The binder covered a largely helical surface of a DUF4398 domain-containing protein from unclassified Candidatus Tectomicrobia, where aliphatic and aromatic side chains lay beside a few polar and charged ones.

Target sequence: MGTKMKKIWVVSFLSVSLGLLGGAPAFAQSCVDFIARMKTAAPGVEDKAAQKDVQEAIVRAEDQLKQFQYVDCVGTAKKALLAAEKK

Starting minibinder, 90 residues: NEEEEESEEEEEEIFEAQYILIEIVFRNAQRGGPSEEEVVREIKRELSPRQVRRLYNRMSRYLRKGEMNEEDRAVPYMFKRLLSRALAAQ

The two are predicted to dock like this:
Amino acid sequence: MGTKMKKIWVVSFLSVSLGLLGGAPAFAQSCVDFIARMKTAAPGVEDKAAQKDVQEAIVRAEDQLKQFQYVDCVGTAKKALLAAEKK
Amino acid sequence: NEEEEESEEEEEEIFEAQYILIEIVFRNAQRGGPSEEEVVREIKRELSPRQVRRLYNRMSRYLRKGEMNEEDRAVPYMFKRLLSRALAAQ
């Protein structure tokens, strides 16, 4: 009786139950969700320099999404949203 | 040579196919223990064999370029496995 099937499926399930969604499918969905959040937030950013930073982050995150770099995409988006909130 | 495949319409079609794939896989992961067979059936229902093949080939190209760090590779490898089964399964 092996206990060897631990990684692929267990990680996916546990990751889905987190708010941040760890695990492989969660990163792809989070990338998509964070890009949408940046696009929604960008018009409301009053500081022009900060707004430009968000717009550039959108471009970069979408490029990362097109290259299947979902972890990098999430990182790019989270950093930009956090920075824009601190303005 | 990828330029011949980069028309704007083809890029958008592949991008839309990617969005559909992401939604299918994420939705099934949330169901708590989806069978891979069930995910593959949904992929075959929602994406054409051509879209599946193009996504698979594009992911393979990016993985081969060696510009993707190790953390980023996990998702496209998992997606490729699902896409491969969708292409092979009848």

None of these binders was made or assayed; all structures and outcomes were computed.

Binder helix 1 lay across target P25, A28, V32 and L65, helix 3 met target F68, and helix 4 reached target Y70 and V71. Below, residues belong to the binder unless marked as the target's.

## Candidate 1

Q18R+Q30P replaced Q18, which hydrogen-bonded to target Y70 and the backbone of target L65, and Q30, which had no lasting contact. The predicted call was far worse than the start, with no reliable placement on the target. Arginine may have crowded the site, or proline may have disrupted helix 1.

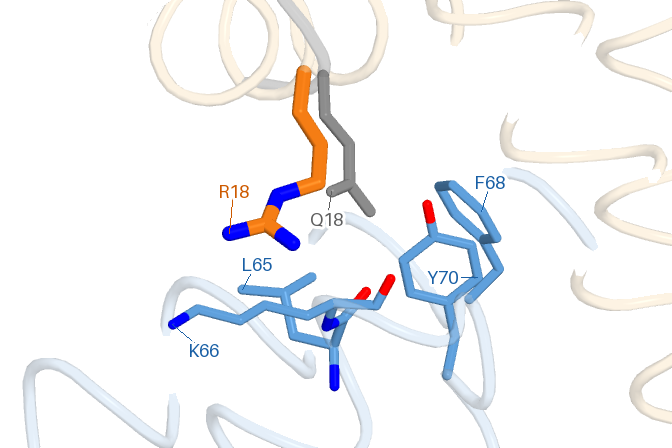
Q18R overlaid on the earlier pose, with the old side chain gray, the new one orange, and target L65, K66, F68 and Y70 blue. The close-ups each come from a single predicted structure, whose polar contacts are dashed; some don't hold up in repeat predictions, and the text doesn't count them.

## Candidate 2

E36Q+P76A+F79V changed the noncontacting E36, P76 against target F68, and F79 against target A28 and Y70. Incorporating these swaps was predicted to reduce affinity sharply. No dependable complex emerged; shrinking two neighbouring side chains plausibly left nonpolar surface uncovered.

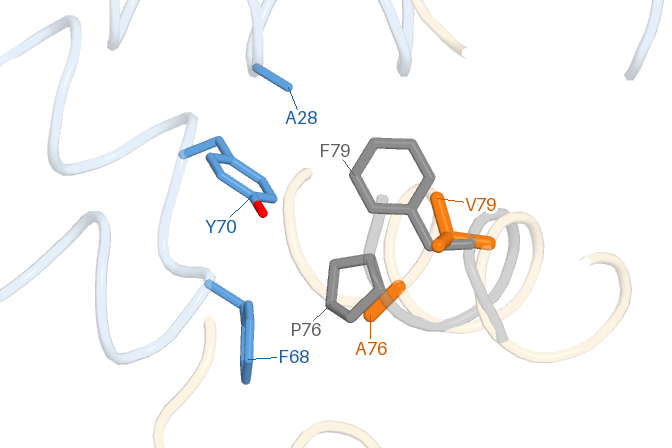
F79V and P76A overlaid on the earlier pose, near target A28, F68 and Y70.

## Candidate 3

Q18E+D72W altered Q18, beside target L65, F68 and Y70, and binder D72, which hydrogen-bonded to the target backbone at Y70, V71 and D72. Under this variant, the modelled interaction was strongly disfavoured, and its geometry was uncertain. Tryptophan could not mimic a carboxylate's hydrogen bonds, and glutamate may have buried an unpaired charge.

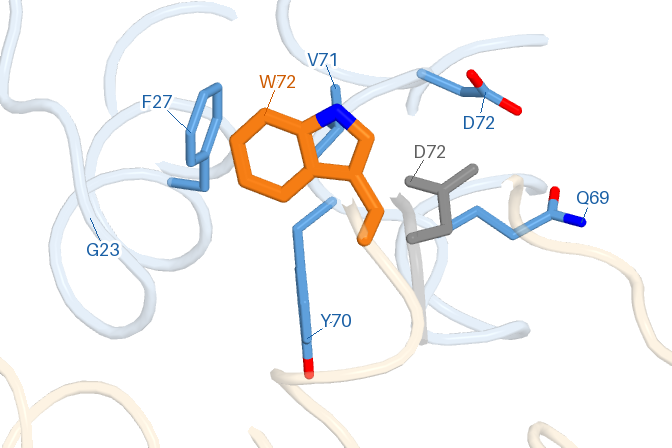
D72W overlaid on the earlier pose, near target F27, Q69, Y70, V71 and D72.

## Candidate 4

Y62L+V75I replaced Y62, resting on target Q67 and F68, and V75, touching target A24 and Y70. Predicted affinity went down steeply. Without a trustworthy pose, either the lost ring or the extra bulk at 75 could have been responsible.

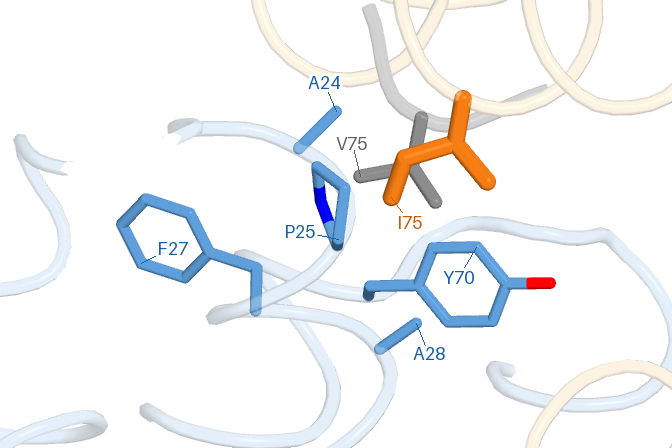
V75I near target A24, P25, F27, A28 and Y70.

## Candidate 5

E36R+R58E reversed the charges of E36, off the interface, and R58, against target F68. After these swaps, computed affinity was about the same, and the starting design remained the current lead. E58 still touched target F68, suggesting that this packing needed no positive charge.

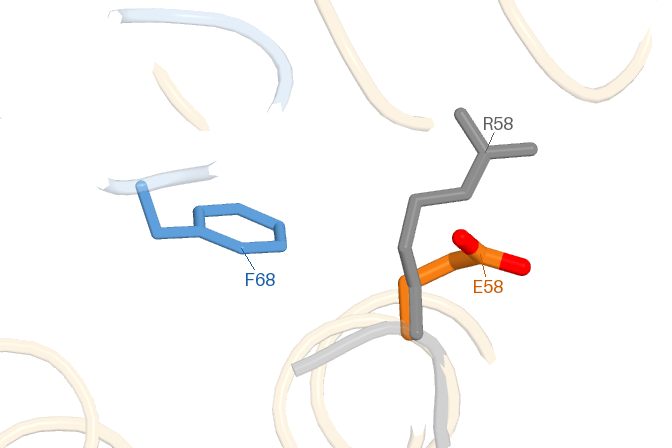
R58E beside target F68.

## Candidate 6

Q18H+P76T changed two neighbours of target F68, with Q18 also hydrogen-bonding to target L65 and Y70. The pair rendered the binder stickier in the prediction, and this became the current lead.

H18 gave up the backbone bond to target L65, kept the bond to target Y70, and nestled against target L65, F68 and Y70. T76 still met target F68, now joined by L55. Histidine's flat, polar ring may have suited this aromatic patch, though neither swap was tried alone.

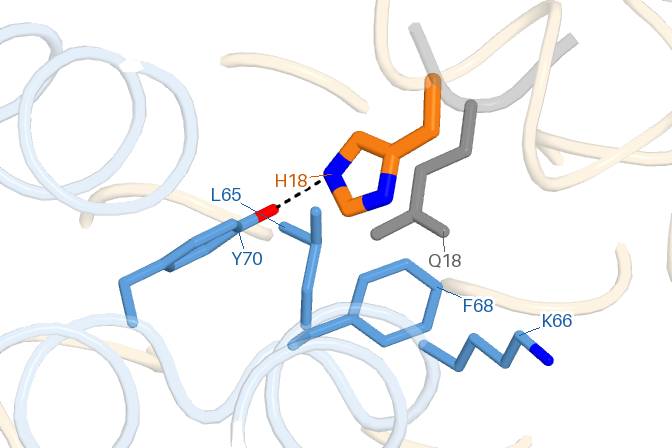
Q18H among target L65, K66, F68 and Y70.

## Candidate 7

F15H+F26S+P34K replaced F15, against target E62, L65 and K66, F26, against target Q29, and the noncontacting loop residue P34. The predicted call was better, and all three were carried forward.

H15 and the unchanged Y19 both gained hydrogen bonds to target E62, S26 bonded to target Q29, and K34 grazed target L18. Polar side chains plausibly matched these polar partners better than phenylalanine had.

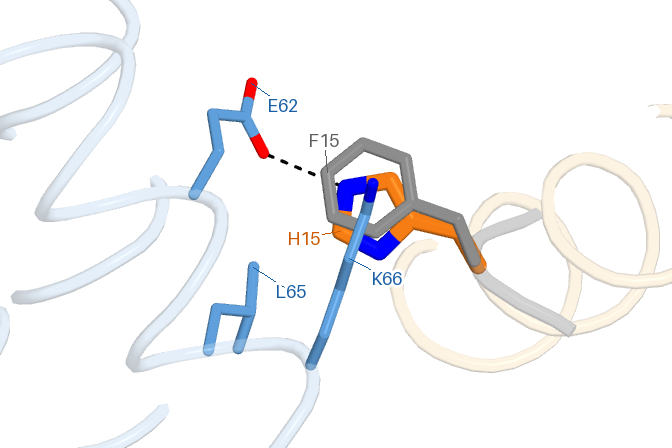
F15H beside target E62, L65 and K66.

## Candidate 8

H18N+Y62W+M78F changed H18, on target L65, F68 and Y70, Y62, on target Q67 and F68, and M78, on target P25. Incorporating them reduced predicted affinity. N18 bonded to the backbone of target L65 but lost target Y70, while W62 and F78 kept their predecessors' partners. That made position 18 the likeliest cause.

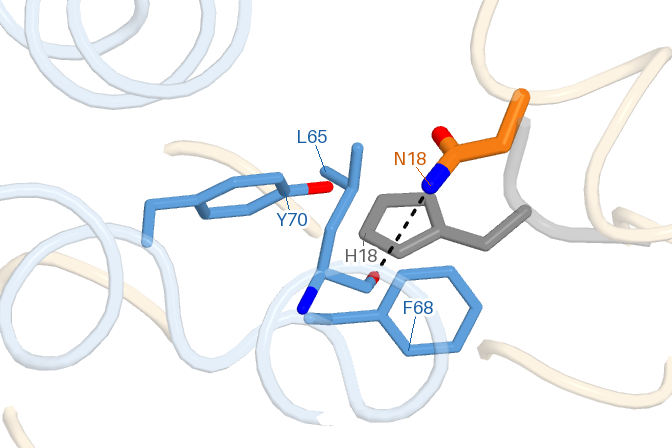
H18N near target L65, F68 and Y70.

## Candidate 9

A29F+R58K+V75T altered A29, which brushed target L21, R58, on target F68, and V75, on target Y70. The modelled interaction was favoured, making this the current lead.

F29 settled on target A24, K58 added a hydrogen bond to the backbone of target K66, and T75 touched target P25 as well as Y70. Threonine offered a hydroxyl at roughly valine's size, but any of these new contacts could have contributed.

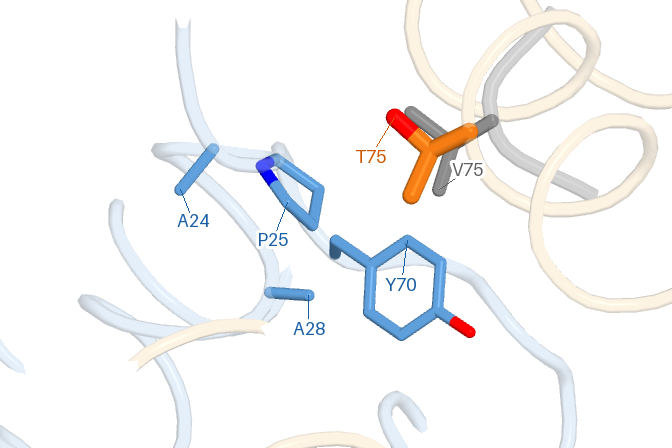
V75T near target A24, P25, A28 and Y70.

## Candidate 10

E11Y+V25A+K58D replaced E11, only just reaching target K66, V25, on target P25, and K58, bonded to the backbone of target K66. Predicted affinity fell a long way. Y11 leaned on target K66, but A25 lost contact, D58 lost the hydrogen bond, and L55 left target F68. Since glutamate had been tolerated at 58, shortened side chains seemed a better explanation than charge alone.

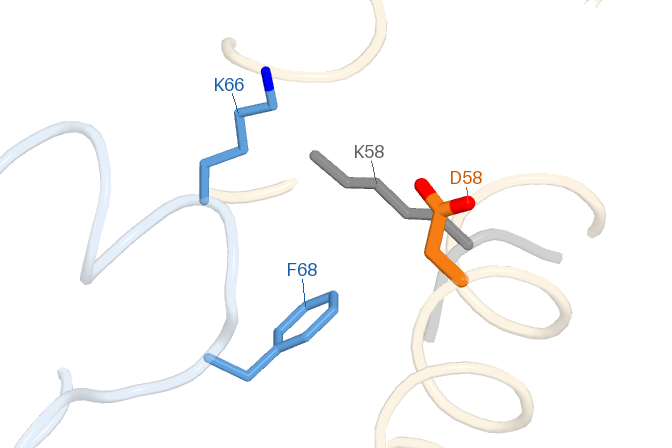
K58D beside target K66 and F68.

## Candidate 11

I22K+E36D+T75H changed I22, on target A28 and V32, E36, skimming target L18, and T75, on target P25 and Y70. Afterwards, expected affinity was much lower, and the binder could not be placed with confidence. Lysine may have buried a charge in a nonpolar patch, and histidine may have overfilled position 75.

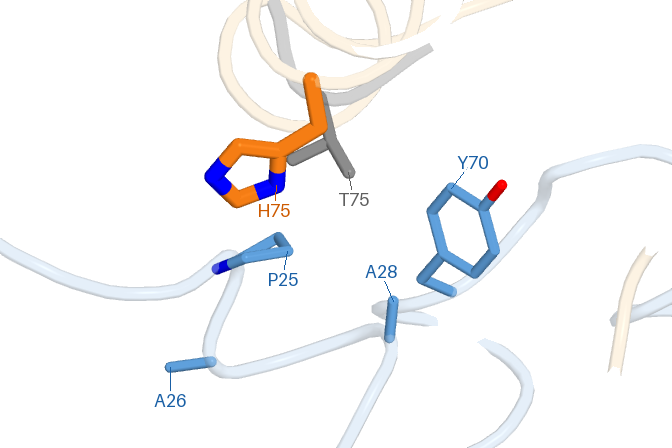
T75H overlaid on the earlier pose, near target P25, A26, A28 and Y70.

## Candidate 12

E12D+A74G shortened E12, salt-bridged to target K66, and the noncontacting A74. The modelled binder was about as sticky as the current lead, which stayed. D12 no longer held target K66, suggesting that the bridge was worth little, as is common for ion pairs exposed to water.

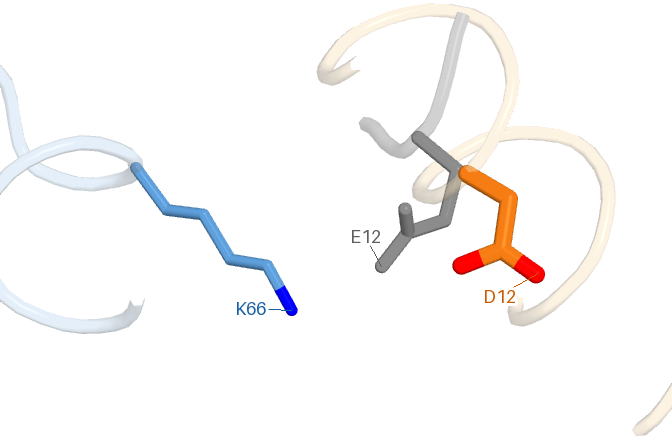
E12D near target K66.

## Candidate 13

H18N+I22M+Y62E replaced H18, bonded to target Y70, I22, on target A28 and V32, and Y62, on target Q67 and F68. The predicted call was far worse. N18 retained only target F68, and K58 lost its backbone bond, although M22 and E62 kept their partners. Removing two rings around target F68 probably weakened the packing.

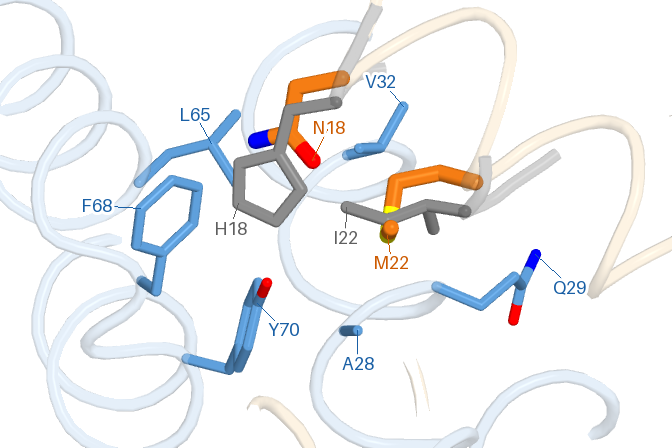
I22M and H18N near target A28, V32, L65, F68 and Y70.

## Candidate 14

H15Y+Y19L+Y77R changed H15 and Y19, both hydrogen-bonded to target E62, and the noncontacting Y77. Incorporating these left predicted affinity essentially unaltered, and they were not kept. Y15 lay on target L65 and K66, and L19 on target V32. Both hydrogen bonds were gone, so either they were dispensable or the larger ring at 15 compensated.

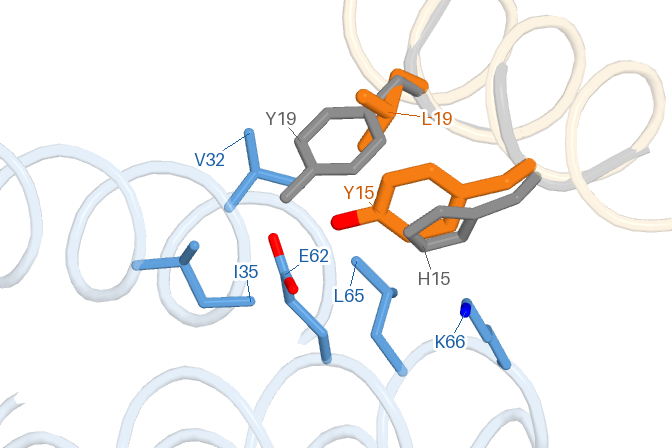
H15Y and Y19L near target V32, E62, L65 and K66.

## Candidate 15

S26Q+E70Y+R73F altered S26, against target Q29, and two helix 4 residues without steady partners. The computed interaction was largely unaffected, so the current lead stood. Q26 still met target Q29 and the new rings stayed off the target. Position 26 apparently accepted either polar side chain.

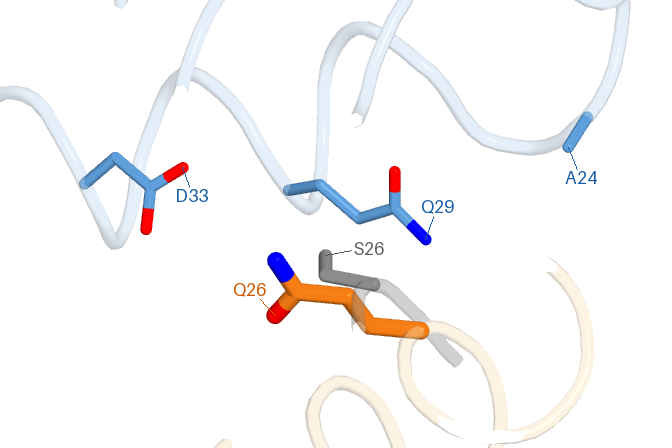
S26Q near target A24, Q29 and D33.

## Candidate 16

Y19L+I22P+Y77R replaced Y19, on target V32, E62 and L65, I22, on target A28 and V32, and the noncontacting Y77. Predicted affinity went down. The binder shifted, and H15 and H18 lost their hydrogen bonds to target E62 and Y70. The other two swaps had been tolerated alongside H15Y, so proline distorting helix 1 was the main suspect.

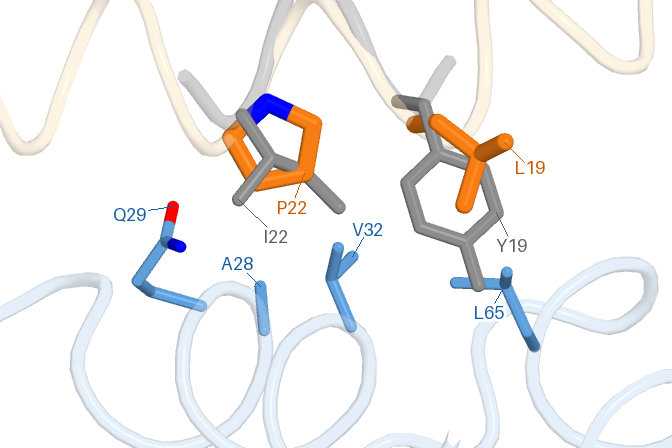
Y19L and I22P near target A28, Q29, V32 and L65, with the old binder overlaid on the new pose.

## Candidate 17

E12Q+Y19F+M78Y changed E12, paired with target K66, Y19, bonded to target E62, and M78, on target P25. After these swaps, modelled affinity was lower. Q12 and Y78 made no lasting contact, and neither F19 nor H15 bonded to target E62. Similar polar losses had been tolerated separately, so their sum or the lost methionine packing may have mattered.

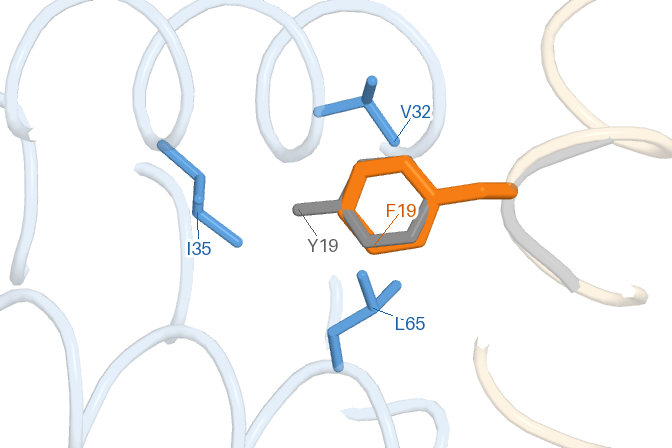
Y19F near target V32, I35 and L65, with the old binder overlaid on the new pose.

## Candidate 18

Y19M+L55F+N69Y replaced Y19, on target V32, E62 and L65, L55, on target F68, and N69, grazing target V71. The binder was predicted to be far less sticky. Y69 gained a hydrogen bond to target D72, but M19 kept only target V32, F55 lost contact, H15 lost its bond to target E62, and E71 left target V71. These scattered losses probably outweighed the gain.

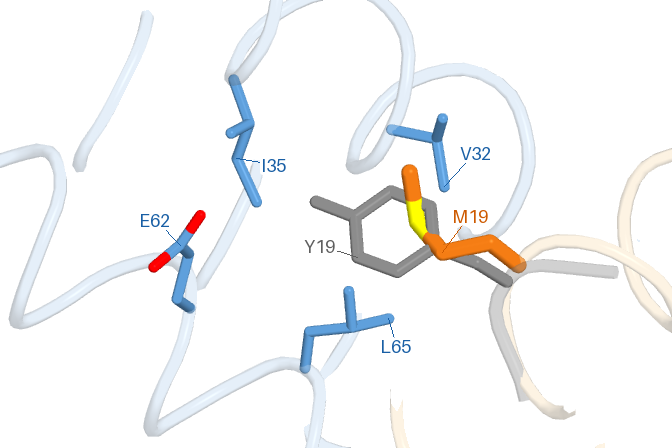
Y19M near target V32, I35, E62 and L65.

## Candidate 19

H15D+M68H+E71L altered H15, on target E62, L65 and K66, M68, on target F68, and E71, on target F27 and V71. The predicted call was worse. D15 formed a salt bridge with target K66, H68 bonded to the backbone of target Q67, and L71 kept its neighbours. However, the pose moved and both bonds to target E62 vanished, perhaps because aspartate repelled that glutamate.

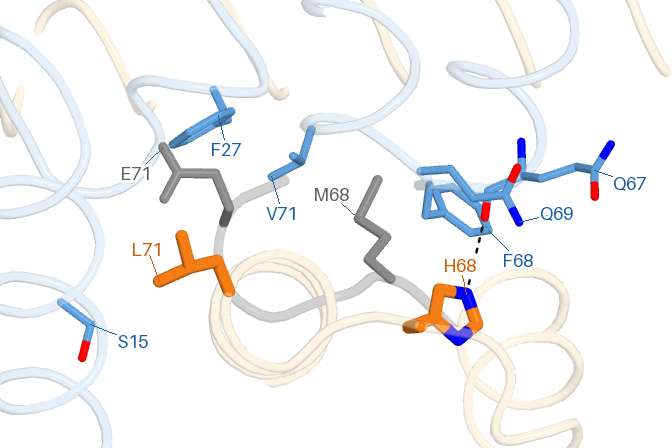
E71L and M68H near target F27, Q67, F68 and V71.

## The best design and its lessons

Candidate 9 was the best overall, predicted to be far better than the start. It carried F15H+Q18H+F26S+A29F+P34K+R58K+V75T+P76T, and its interface was modelled with confidence.

Final sequence: NEEEEESEEEEEEIHEAHYILIEIVSRNFQRGGKSEEEVVREIKRELSPRQVRRLYNKMSRYLRKGEMNEEDRATTYMFKRLLSRALAAQ

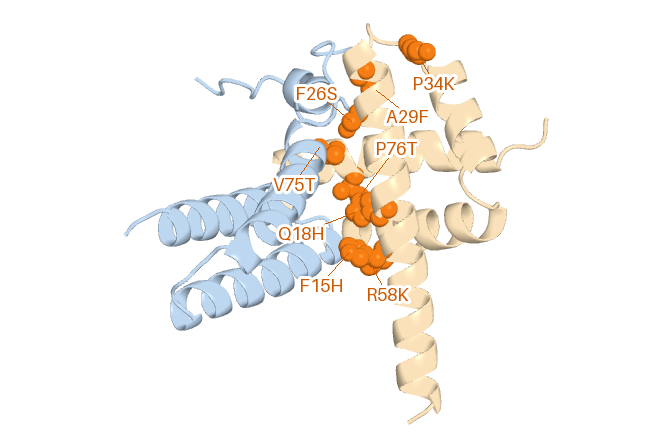
The final complex, with the target pale blue, the binder pale orange, and side chains that differ from the start as orange spheres.

The predictions favoured close packing around target F68 and Y70. Histidine at 18 touched both and hydrogen-bonded to the tyrosine, while L55, K58, M59, Y62 and M68 surrounded the phenylalanine. Nonpolar I22, V25, F29, M78 and F79, with a compact threonine at 75, covered target A24, P25, A28 and V32. Binder K58 and D72 supplied hydrogen bonds to the target backbone. Polar rings at 15 and 19 suited target E62, although tyrosine with leucine did about as well, and a neutral polar residue at 26 suited target Q29.

Because swaps always came in groups, the warnings remained inferences. The predictions argued against proline within helix 1, charge at 18 or 22, asparagine at 18, aspartate at 15, extra bulk at 72 or 75, and smaller side chains at 25, 62 or 79.